Mutating a nanobody against a DUF1048 protein

Our target is a DUF1048 domain-containing protein from Actinomycetes, possibly just one domain of it: MGVQDIVEGKRQWRAHMARVKALPPDYRIVYKEIQRYVFKVGPVDLLDGSLLSGIIDFFEEGVAAGRGVLELVGDDVAAFCDGLIKDSRT

Our starting nanobody, numbered sequentially along the chain, is: QVQLVESGGGLVQAGGSLRLSCAVSGRTSSIKALGWFRQAPGKEREFVATIWWKYGPTLYADSVKGRFTISRDTAKNMVFLQMNSLKIEDTALYYCAVALEGYTRRLIRPESYNYWGQGTQVTVSS

Predicted starting complex, target first:
């Protein structure tokens, strides 16, 4: 893990957060709830970032399709996250 | 190359149910999402549903939301479409399609999908 790996990781995180900031407000609120939940229950998954990156991809598709965020994730954000975490490990 | 084979189509009464299957084979490591599209005679292909392959989130067309459910089994490389409360306007040739990582932007558009199956006919009668 060299200095260039650390610099590239910071660059990718900034690009990811810029995508989050570009989401509509209701999507950003739900994303933050997902992020808090995932940090609480699955820190190993967050080290590679693939789950959160996938959620942004999914949210961007929902925005492009004119969907509300709760149509995508349902009423129970924790249940949505639990399903994603279990599927990502199989 | 990815190959897709749909099955499960048929004739069903309005209000009935059908379950479509899509078997996926070939180079599956780069798959981002699988979608179901449908085409009635004289019409363009219409988005029905898509499922994100690795993590499982789904997106549905308004016309089928609440009636259709897309699912997948990554261990068996299968995608399914459970169709309930079928209507005459659901009559169409149903296609399974694959969108690859790096090539896709809008999963509701047929142009975003790299590989297509041959289709399976669904006919809903009154």
């Amino acid at each position: 893990m060299g200095v260039q790996d650390i610099v590239e990781g910071k660059r990718q995180w900034r690009a990811h957060m810029a995508r989050v900031k570009a989401l509509p407000p209701d999507y950003r609120i739900v994303y933050k709830e997902i992020q808090r939940y995932v940090f609480k229950v699955g820190p190993v998954d967050l080290l590679d970032g693939s789950l959160l990156s996938g959620i942004i991809d999914f949210f961007e598709e929902g925005v492009a399709a004119g969907r509300g965020v709760l149509e995508l994730v349902g009423d129970d954000v924790a249940a949505f996250c639990d399903g994603l975490i279990k599927d990502s490990r199989t | 190359q990815v190959q897709l084979v749909e099955s499960g189509g048929g004739l069903v009464q309005a209000g009935g149910s059908l379950r479509l299957s899509c078997a996926v084979s070939g180079r599956t490591s780069s798959i981002k999402a699988l979608g179901w599209f449908r085409q009635a005679p004289g019409k363009e292909r219409e988005f029905v549903a898509t499922i994100w392959w690795k993590y499982g989130p789904t997106l549905y067309a308004d016309s089928v939301k609440g009636r259709f459910t897309i699912s997948r089994d990554t261990a068996k490389n299968m995608v399914f479409l459970q169709m309930n409360s079928l209507k005459i306007e659901d009559t169409a040739l149903y296609y399974c399609a694959v969108a690859l990582e790096g090539y896709t932007r809008r999963l509701i558009r047929p142009e975003s999908y790299n590989y297509w199956g041959q289709g399976t006919q669904v006919t809903v009668s009154s």

All structures and binding effects here are computed, reflecting a prediction model's rating of the interface rather than any measurement.

We begin with two mutations in the nanobody's CDR2, Tyr55 to His and Pro57 to Glu. Tyr55 hydrogen bonds to target Ser50 and lies against Leu51 and Ser88, while Pro57 rests on target Phe58 and Leu84. The mutant scores below the starting design, which remains our template, the best design so far. The model cannot place it reliably. A charge beside hydrophobic residues may be costly, but either mutation could be responsible.

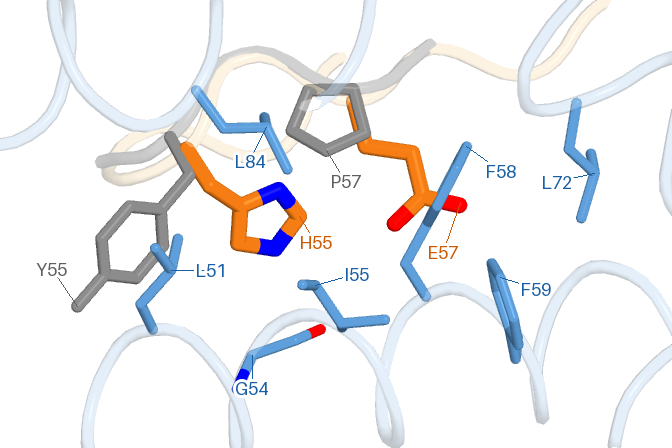
Tyr55 to His and Pro57 to Glu overlaid on the template's pose, with old side chains gray, new ones orange, and target residues including Leu51, Phe58 and Leu84 blue. In every panel, a dashed line is a polar contact in that particular model; the text counts only contacts that most of the models share.

Next we pair Lys32 to Trp, in CDR1, with Pro57 to Ser. The lysine only grazes target Asp57, and the proline sits on target Phe58 and Leu84. Predicted affinity decreases. No dependable pose emerges, so we cannot tell whether the added bulk or the small polar serine is at fault.

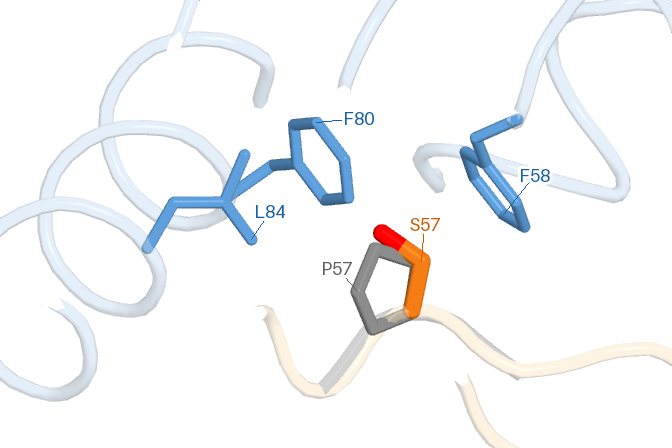
Pro57 to Ser overlaid on the template's pose, beside target Phe58, Phe80 and Leu84.

Now take Lys32 to Tyr alone, replacing that same glancing contact with target Asp57. The mutant scores level with the template, and we keep the lysine. The tyrosine leans on Asp57 and hydrogen bonds to it, and binder Leu59 and Arg106 gain contacts with target Glu61. However, binder Tyr55 loses its bond to the backbone of target Ser50, so gains and losses may cancel.

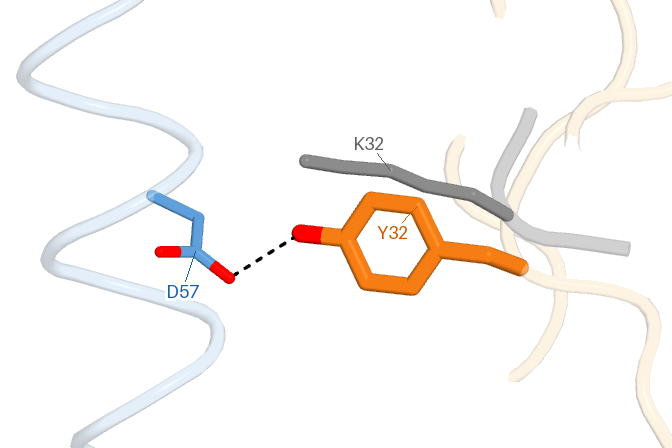
Lys32 to Tyr, with target Asp57.

What about Trp52 to Leu in CDR2, together with Leu107 to Glu in CDR3? Trp52 covers target Gly54, and Leu107 touches target Glu61, bonding to it through its own backbone. The calculation disfavors this pair and leaves its placement uncertain. Repulsion between glutamates is plausible, as is a cost for losing the aromatic ring.

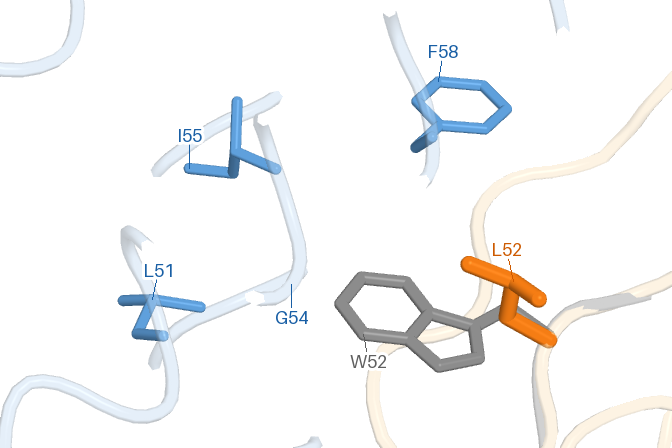
Trp52 to Leu superimposed on the template's pose, near target Leu51, Gly54, Ile55 and Phe58.

Here we combine Lys32 to Asn with Pro57 to Ile, altering both the light touch on target Asp57 and the contact with target Phe58 and Leu84. The combination is predicted to be harmful, and its pose is unreliable. Isoleucine is hydrophobic like the patch it faces, so its branching near the backbone may fit poorly, or the asparagine may be the problem.

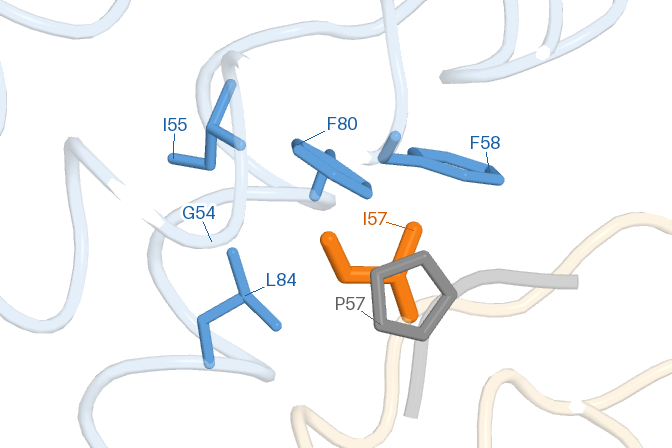
Pro57 to Ile, with target Phe58, Phe80 and Leu84.

Further along CDR2, we try Leu59 to Arg. The leucine lies against target Arg67. This mutant scores below the template, and the model finds no convincing way to seat it. A reasonable guess is that the site prefers a nonpolar side chain, and that a positive charge near Arg67 adds repulsion.

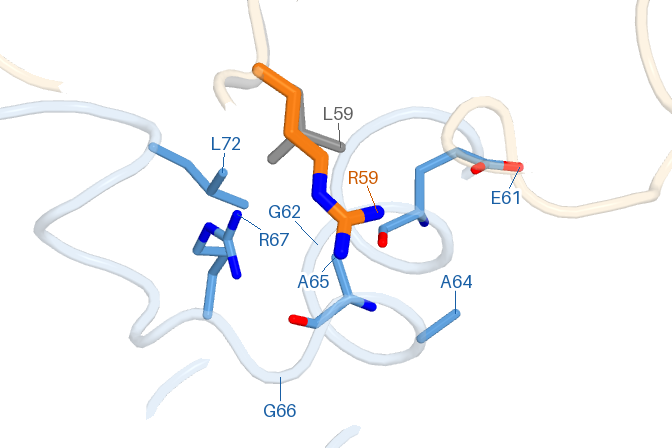
Leu59 to Arg overlaid on the template's pose, near target Glu61, Ala65, Arg67 and Leu72.

Pro57 to Gly, on its own, removes the ring that meets target Phe58 and Leu84. Predicted affinity decreases, and this time we can assign the effect to position 57. We have no trustworthy contacts to inspect, but glycine presumably leaves the hydrophobic patch uncovered and makes the loop more flexible.

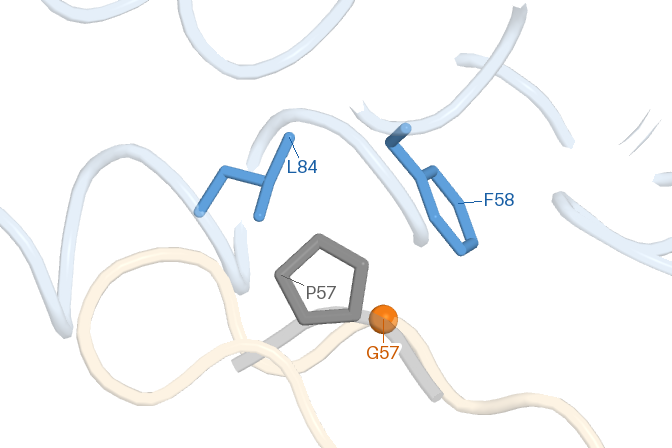
Pro57 to Gly, with target Phe58 and Leu84.

Tyr55 to Gly takes away the side chain that hydrogen bonds to target Ser50 and rests against Leu51 and Ser88. The mutation is disfavored by the calculation. The complex is too uncertain to read, though the result suggests that the tyrosine helps anchor CDR2, with a ring for packing and a hydroxyl for hydrogen bonding.

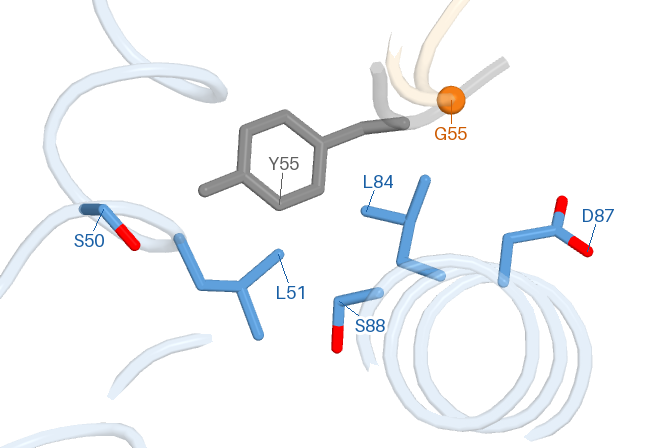
Tyr55 to Gly superimposed on the template's pose, near target Ser50, Leu51 and Ser88.

Staying in CDR2, we put Lys54 to Glu together with Pro57 to Ser. The lysine just brushes target Ser50 and Asp87, while the proline covers target Phe58 and Leu84. The mutant scores below the template, with no well-defined pose. Serine could again be a poor partner for the hydrophobic patch, or Asp87 could repel the new glutamate.

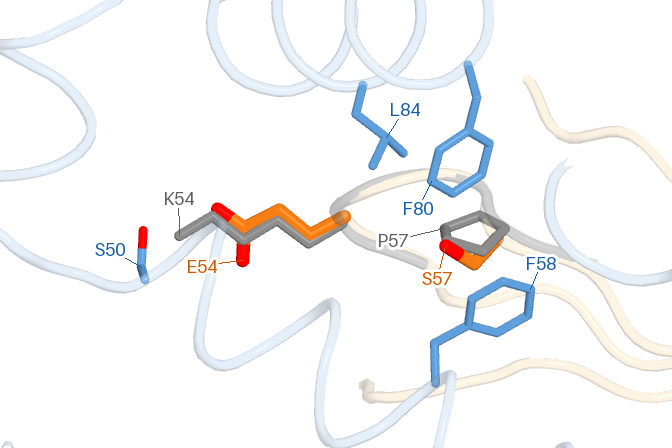
Lys54 to Glu and Pro57 to Ser overlaid on the template's pose, with target Ser50, Phe58, Phe80 and Leu84.

Over in CDR3, consider Arg106 to Tyr with Leu107 to His. Arg106 rests on target Ala64, and Leu107 meets target Glu61 through packing and a backbone hydrogen bond. Predicted affinity is about unchanged, so neither mutation is kept. The new residues preserve those contacts, and both the histidine and the backbone of binder Ile108 add hydrogen bonds to Glu61. Binder Tyr55 loses its bond to the backbone of target Ser50, perhaps offsetting the additions.

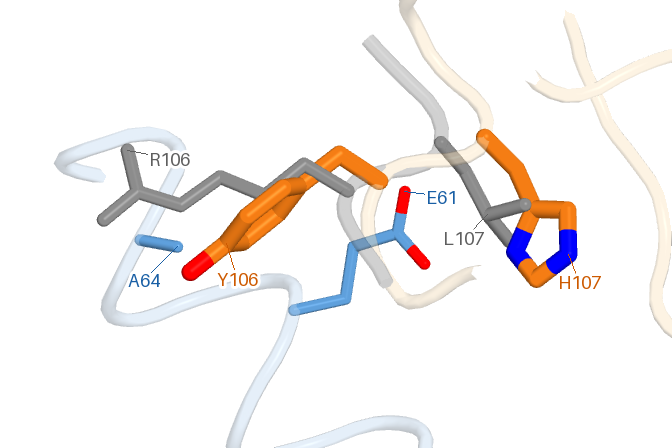
Arg106 to Tyr and Leu107 to His, with target Glu61 and Ala64.

Now we try Pro57 to Leu, again replacing the ring that sits on target Phe58 and Leu84. Predicted affinity increases, and this mutant becomes the template. Leucine keeps both partners and also reaches target Phe80. Elsewhere, the backbone of binder Arg106 gains a hydrogen bond to target Glu61, while binder Arg72 loses its salt bridge to target Asp87. The likely benefit is fuller coverage of the hydrophobic patch. Remember that the isoleucine mutant was disfavored, so shape may matter too, although that mutant also carried Asn32.

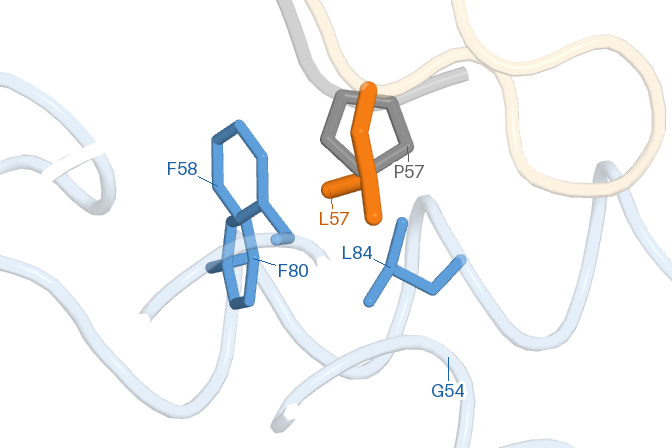
Pro57 to Leu, with target Gly54, Phe58, Phe80 and Leu84.

With Leu57 in place, we make Lys54 to Arg. The lysine skims target Ser50, Asp87 and Ser88. The mutation is predicted to be harmless, but it brings no clear gain and is left behind. Arginine does hydrogen bond to Ser50, a bond that may be worth little more than the ones it would make with water.

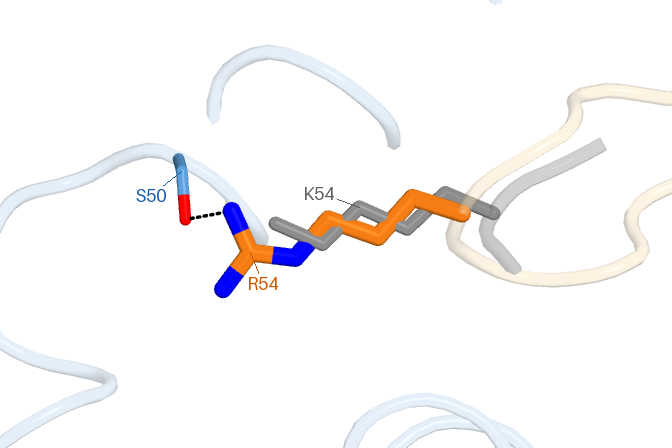
Lys54 to Arg, with target Ser50.

Next comes Leu59 to Gln. In the current template, this leucine lies against target Glu61. The calculation disfavors the change. Glutamine makes only faint contact with target Glu61, Ala65 and Arg67, and binder Arg106 loses its backbone bond to Glu61. Taken with the earlier arginine, this suggests that position 59 needs nonpolar packing even among charged neighbors, whose side chains have hydrocarbon stems.

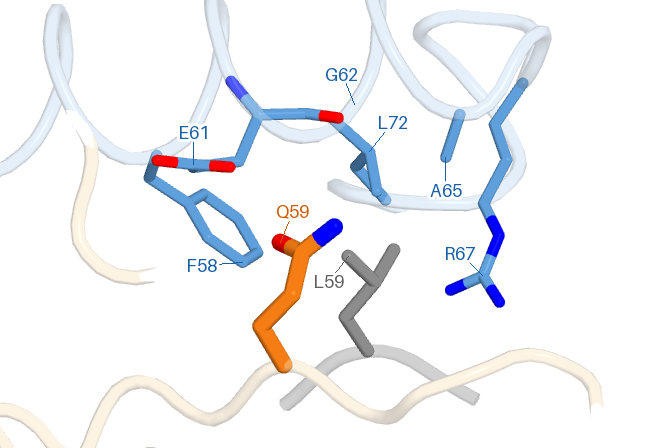
Leu59 to Gln, with target Glu61, Ala65 and Arg67.

One residue back in CDR2, Thr58 to Trp replaces a side chain that hardly reaches the target's Phe58. The mutant scores below the template. For all its size, tryptophan only grazes target Phe58 and Glu71, and the backbone bond from binder Arg106 to target Glu61 disappears. The bulk may disturb the neighboring fit while adding little packing of its own.

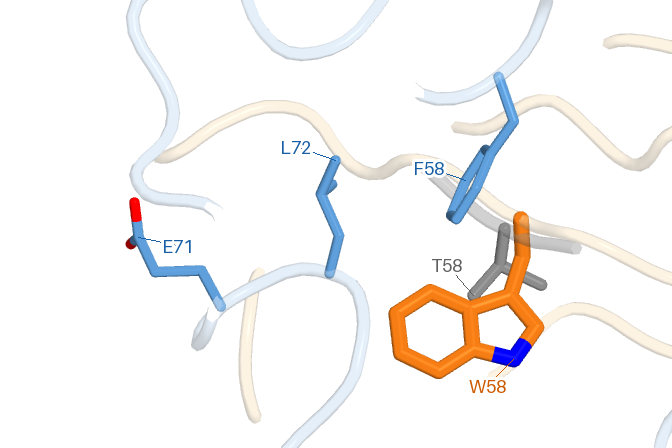
Thr58 to Trp, with target Phe58, Glu71 and Leu72.

Let us combine Trp52 to Phe with Thr58 to Ala. In this template Trp52 rests on target Phe58 and Glu61, while the threonine has its marginal contact with Phe58. Predicted affinity increases by a large margin, and both mutations join Leu57 in the template. Phe52 lies across target Asp57, Phe58 and Glu61, whereas Ala58 stays marginal. Binder Arg106 trades its backbone bond to Glu61 for packing and a salt bridge with that residue, plus a hydrogen bond to the backbone of target Glu60. Smaller side chains may let CDR2 and CDR3 settle more snugly, but we cannot divide the credit between the mutations.

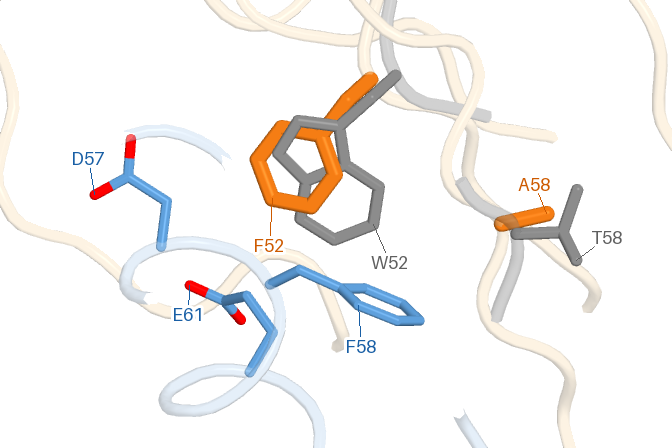
Trp52 to Phe and Thr58 to Ala, with target Asp57, Phe58 and Glu61.

From there we try Lys32 to Tyr along with Tyr103 to Ser, in CDR3. Neither original residue has a consistent partner on the target now. The mutant scores about the same, and the template stands. Tyr32 again touches and hydrogen bonds to target Asp57, Ser103 finds no lasting contact, and binder Arg106 loses its bond to the backbone of target Glu60. As before, a local gain seems to be balanced by a loss elsewhere.

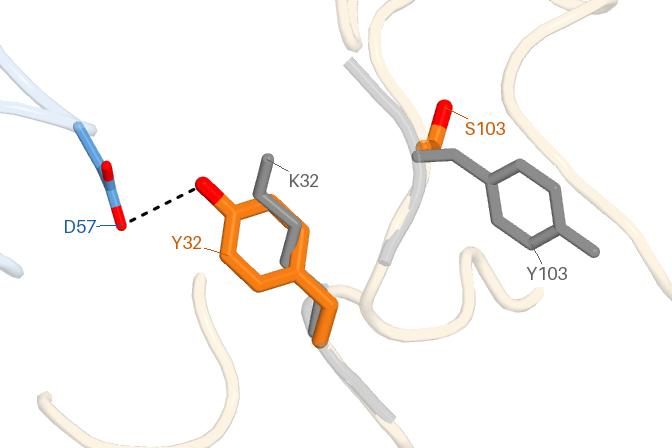
Lys32 to Tyr and Tyr103 to Ser, with target Asp57.

Phe52 to Tyr adds a hydroxyl to the ring that spans target Asp57, Phe58 and Glu61. This is predicted to be harmful, so phenylalanine stays. The tyrosine keeps Asp57 and Phe58 as neighbors and hydrogen bonds to the Asp57 backbone, but no longer rests on Glu61. Making room for the hydroxyl and stripping away its water may cost more than the bond returns.

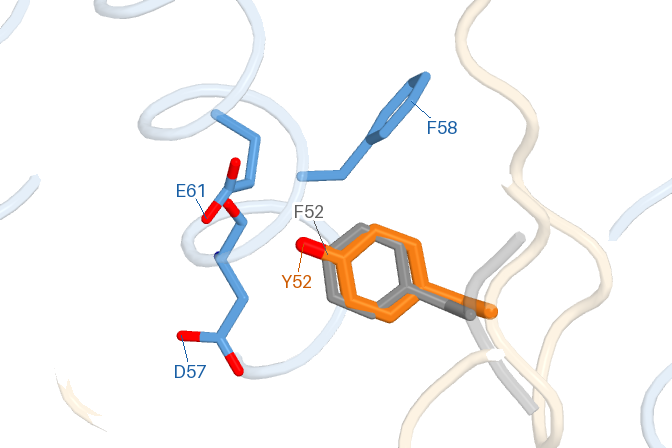
Phe52 to Tyr, with target Asp57, Phe58 and Glu61.

We return to Lys54 to Arg, now in a template where the lysine brushes only target Ser50. Predicted affinity holds roughly steady, and we retain the lysine. Arginine again hydrogen bonds to Ser50, so in both backgrounds that bond appears to add little.

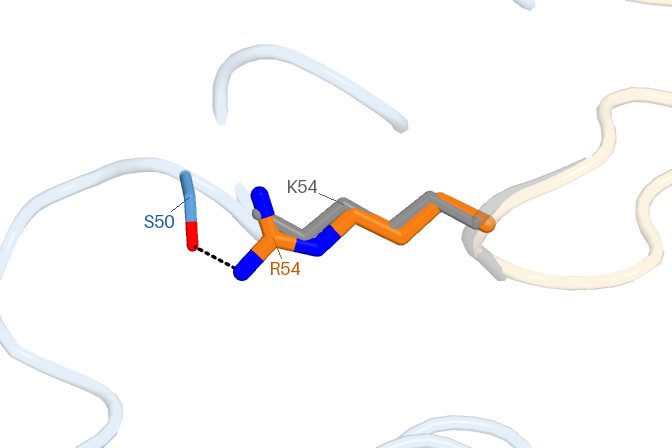
Lys54 to Arg, beside target Ser50.

The best design overall therefore carries Trp52 to Phe, Pro57 to Leu and Thr58 to Ala. It scores far above the starting nanobody, and its interface is predicted with moderate confidence.

Here is its sequence: QVQLVESGGGLVQAGGSLRLSCAVSGRTSSIKALGWFRQAPGKEREFVATIFWKYGLALYADSVKGRFTISRDTAKNMVFLQMNSLKIEDTALYYCAVALEGYTRRLIRPESYNYWGQGTQVTVSS

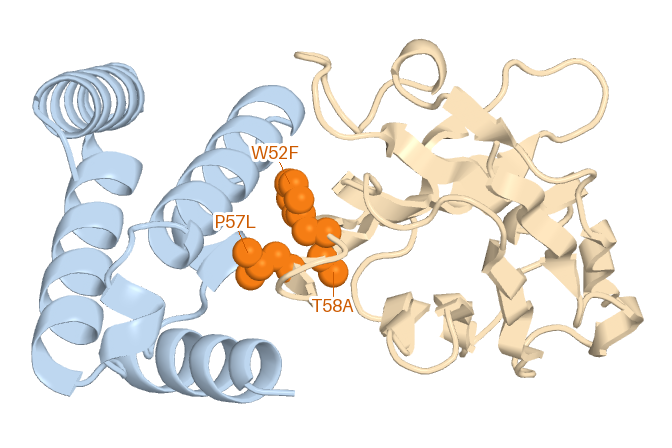
The whole final complex, with the target pale blue, the binder pale orange, and the side chains that differ from the start as orange spheres.

So what does this target want from a binder? The predictions favor well-fitted hydrophobic side chains from CDR2 against its helices. That means leucine at binder position 57, reaching target Phe58, Phe80 and Leu84, and phenylalanine at 52, lying across target Asp57, Phe58 and Glu61, accompanied by a small alanine at 58. They also favor keeping binder Tyr55 against target Ser50 and Leu51, and binder Leu59 against target Glu61.

Around that core, the modelled interface is more polar. Binder Arg106 and the backbone of Leu107 hold target Glu61, although a tyrosine and histidine pair is tolerated there in the starting design, and binder Ile108 rests on target Ala65. In the binder's framework, the Tyr60 backbone and Asp62 engage target Arg67, and Lys65 forms a salt bridge with target Glu71, though no mutant tests these positions.

The calculations argue against glycine at binder position 55 or 57, arginine or glutamine at 59, tryptophan at 58 and a hydroxyl on the ring at 52. Polar residues at 57 and glutamate at 107 are suspect too, on the weaker evidence of paired mutations. Extra hydrogen bonds from positions 32 and 54 leave predicted affinity about where it was. What the predictions favor most is nonpolar side chains sized and shaped to fit around the target's Phe58.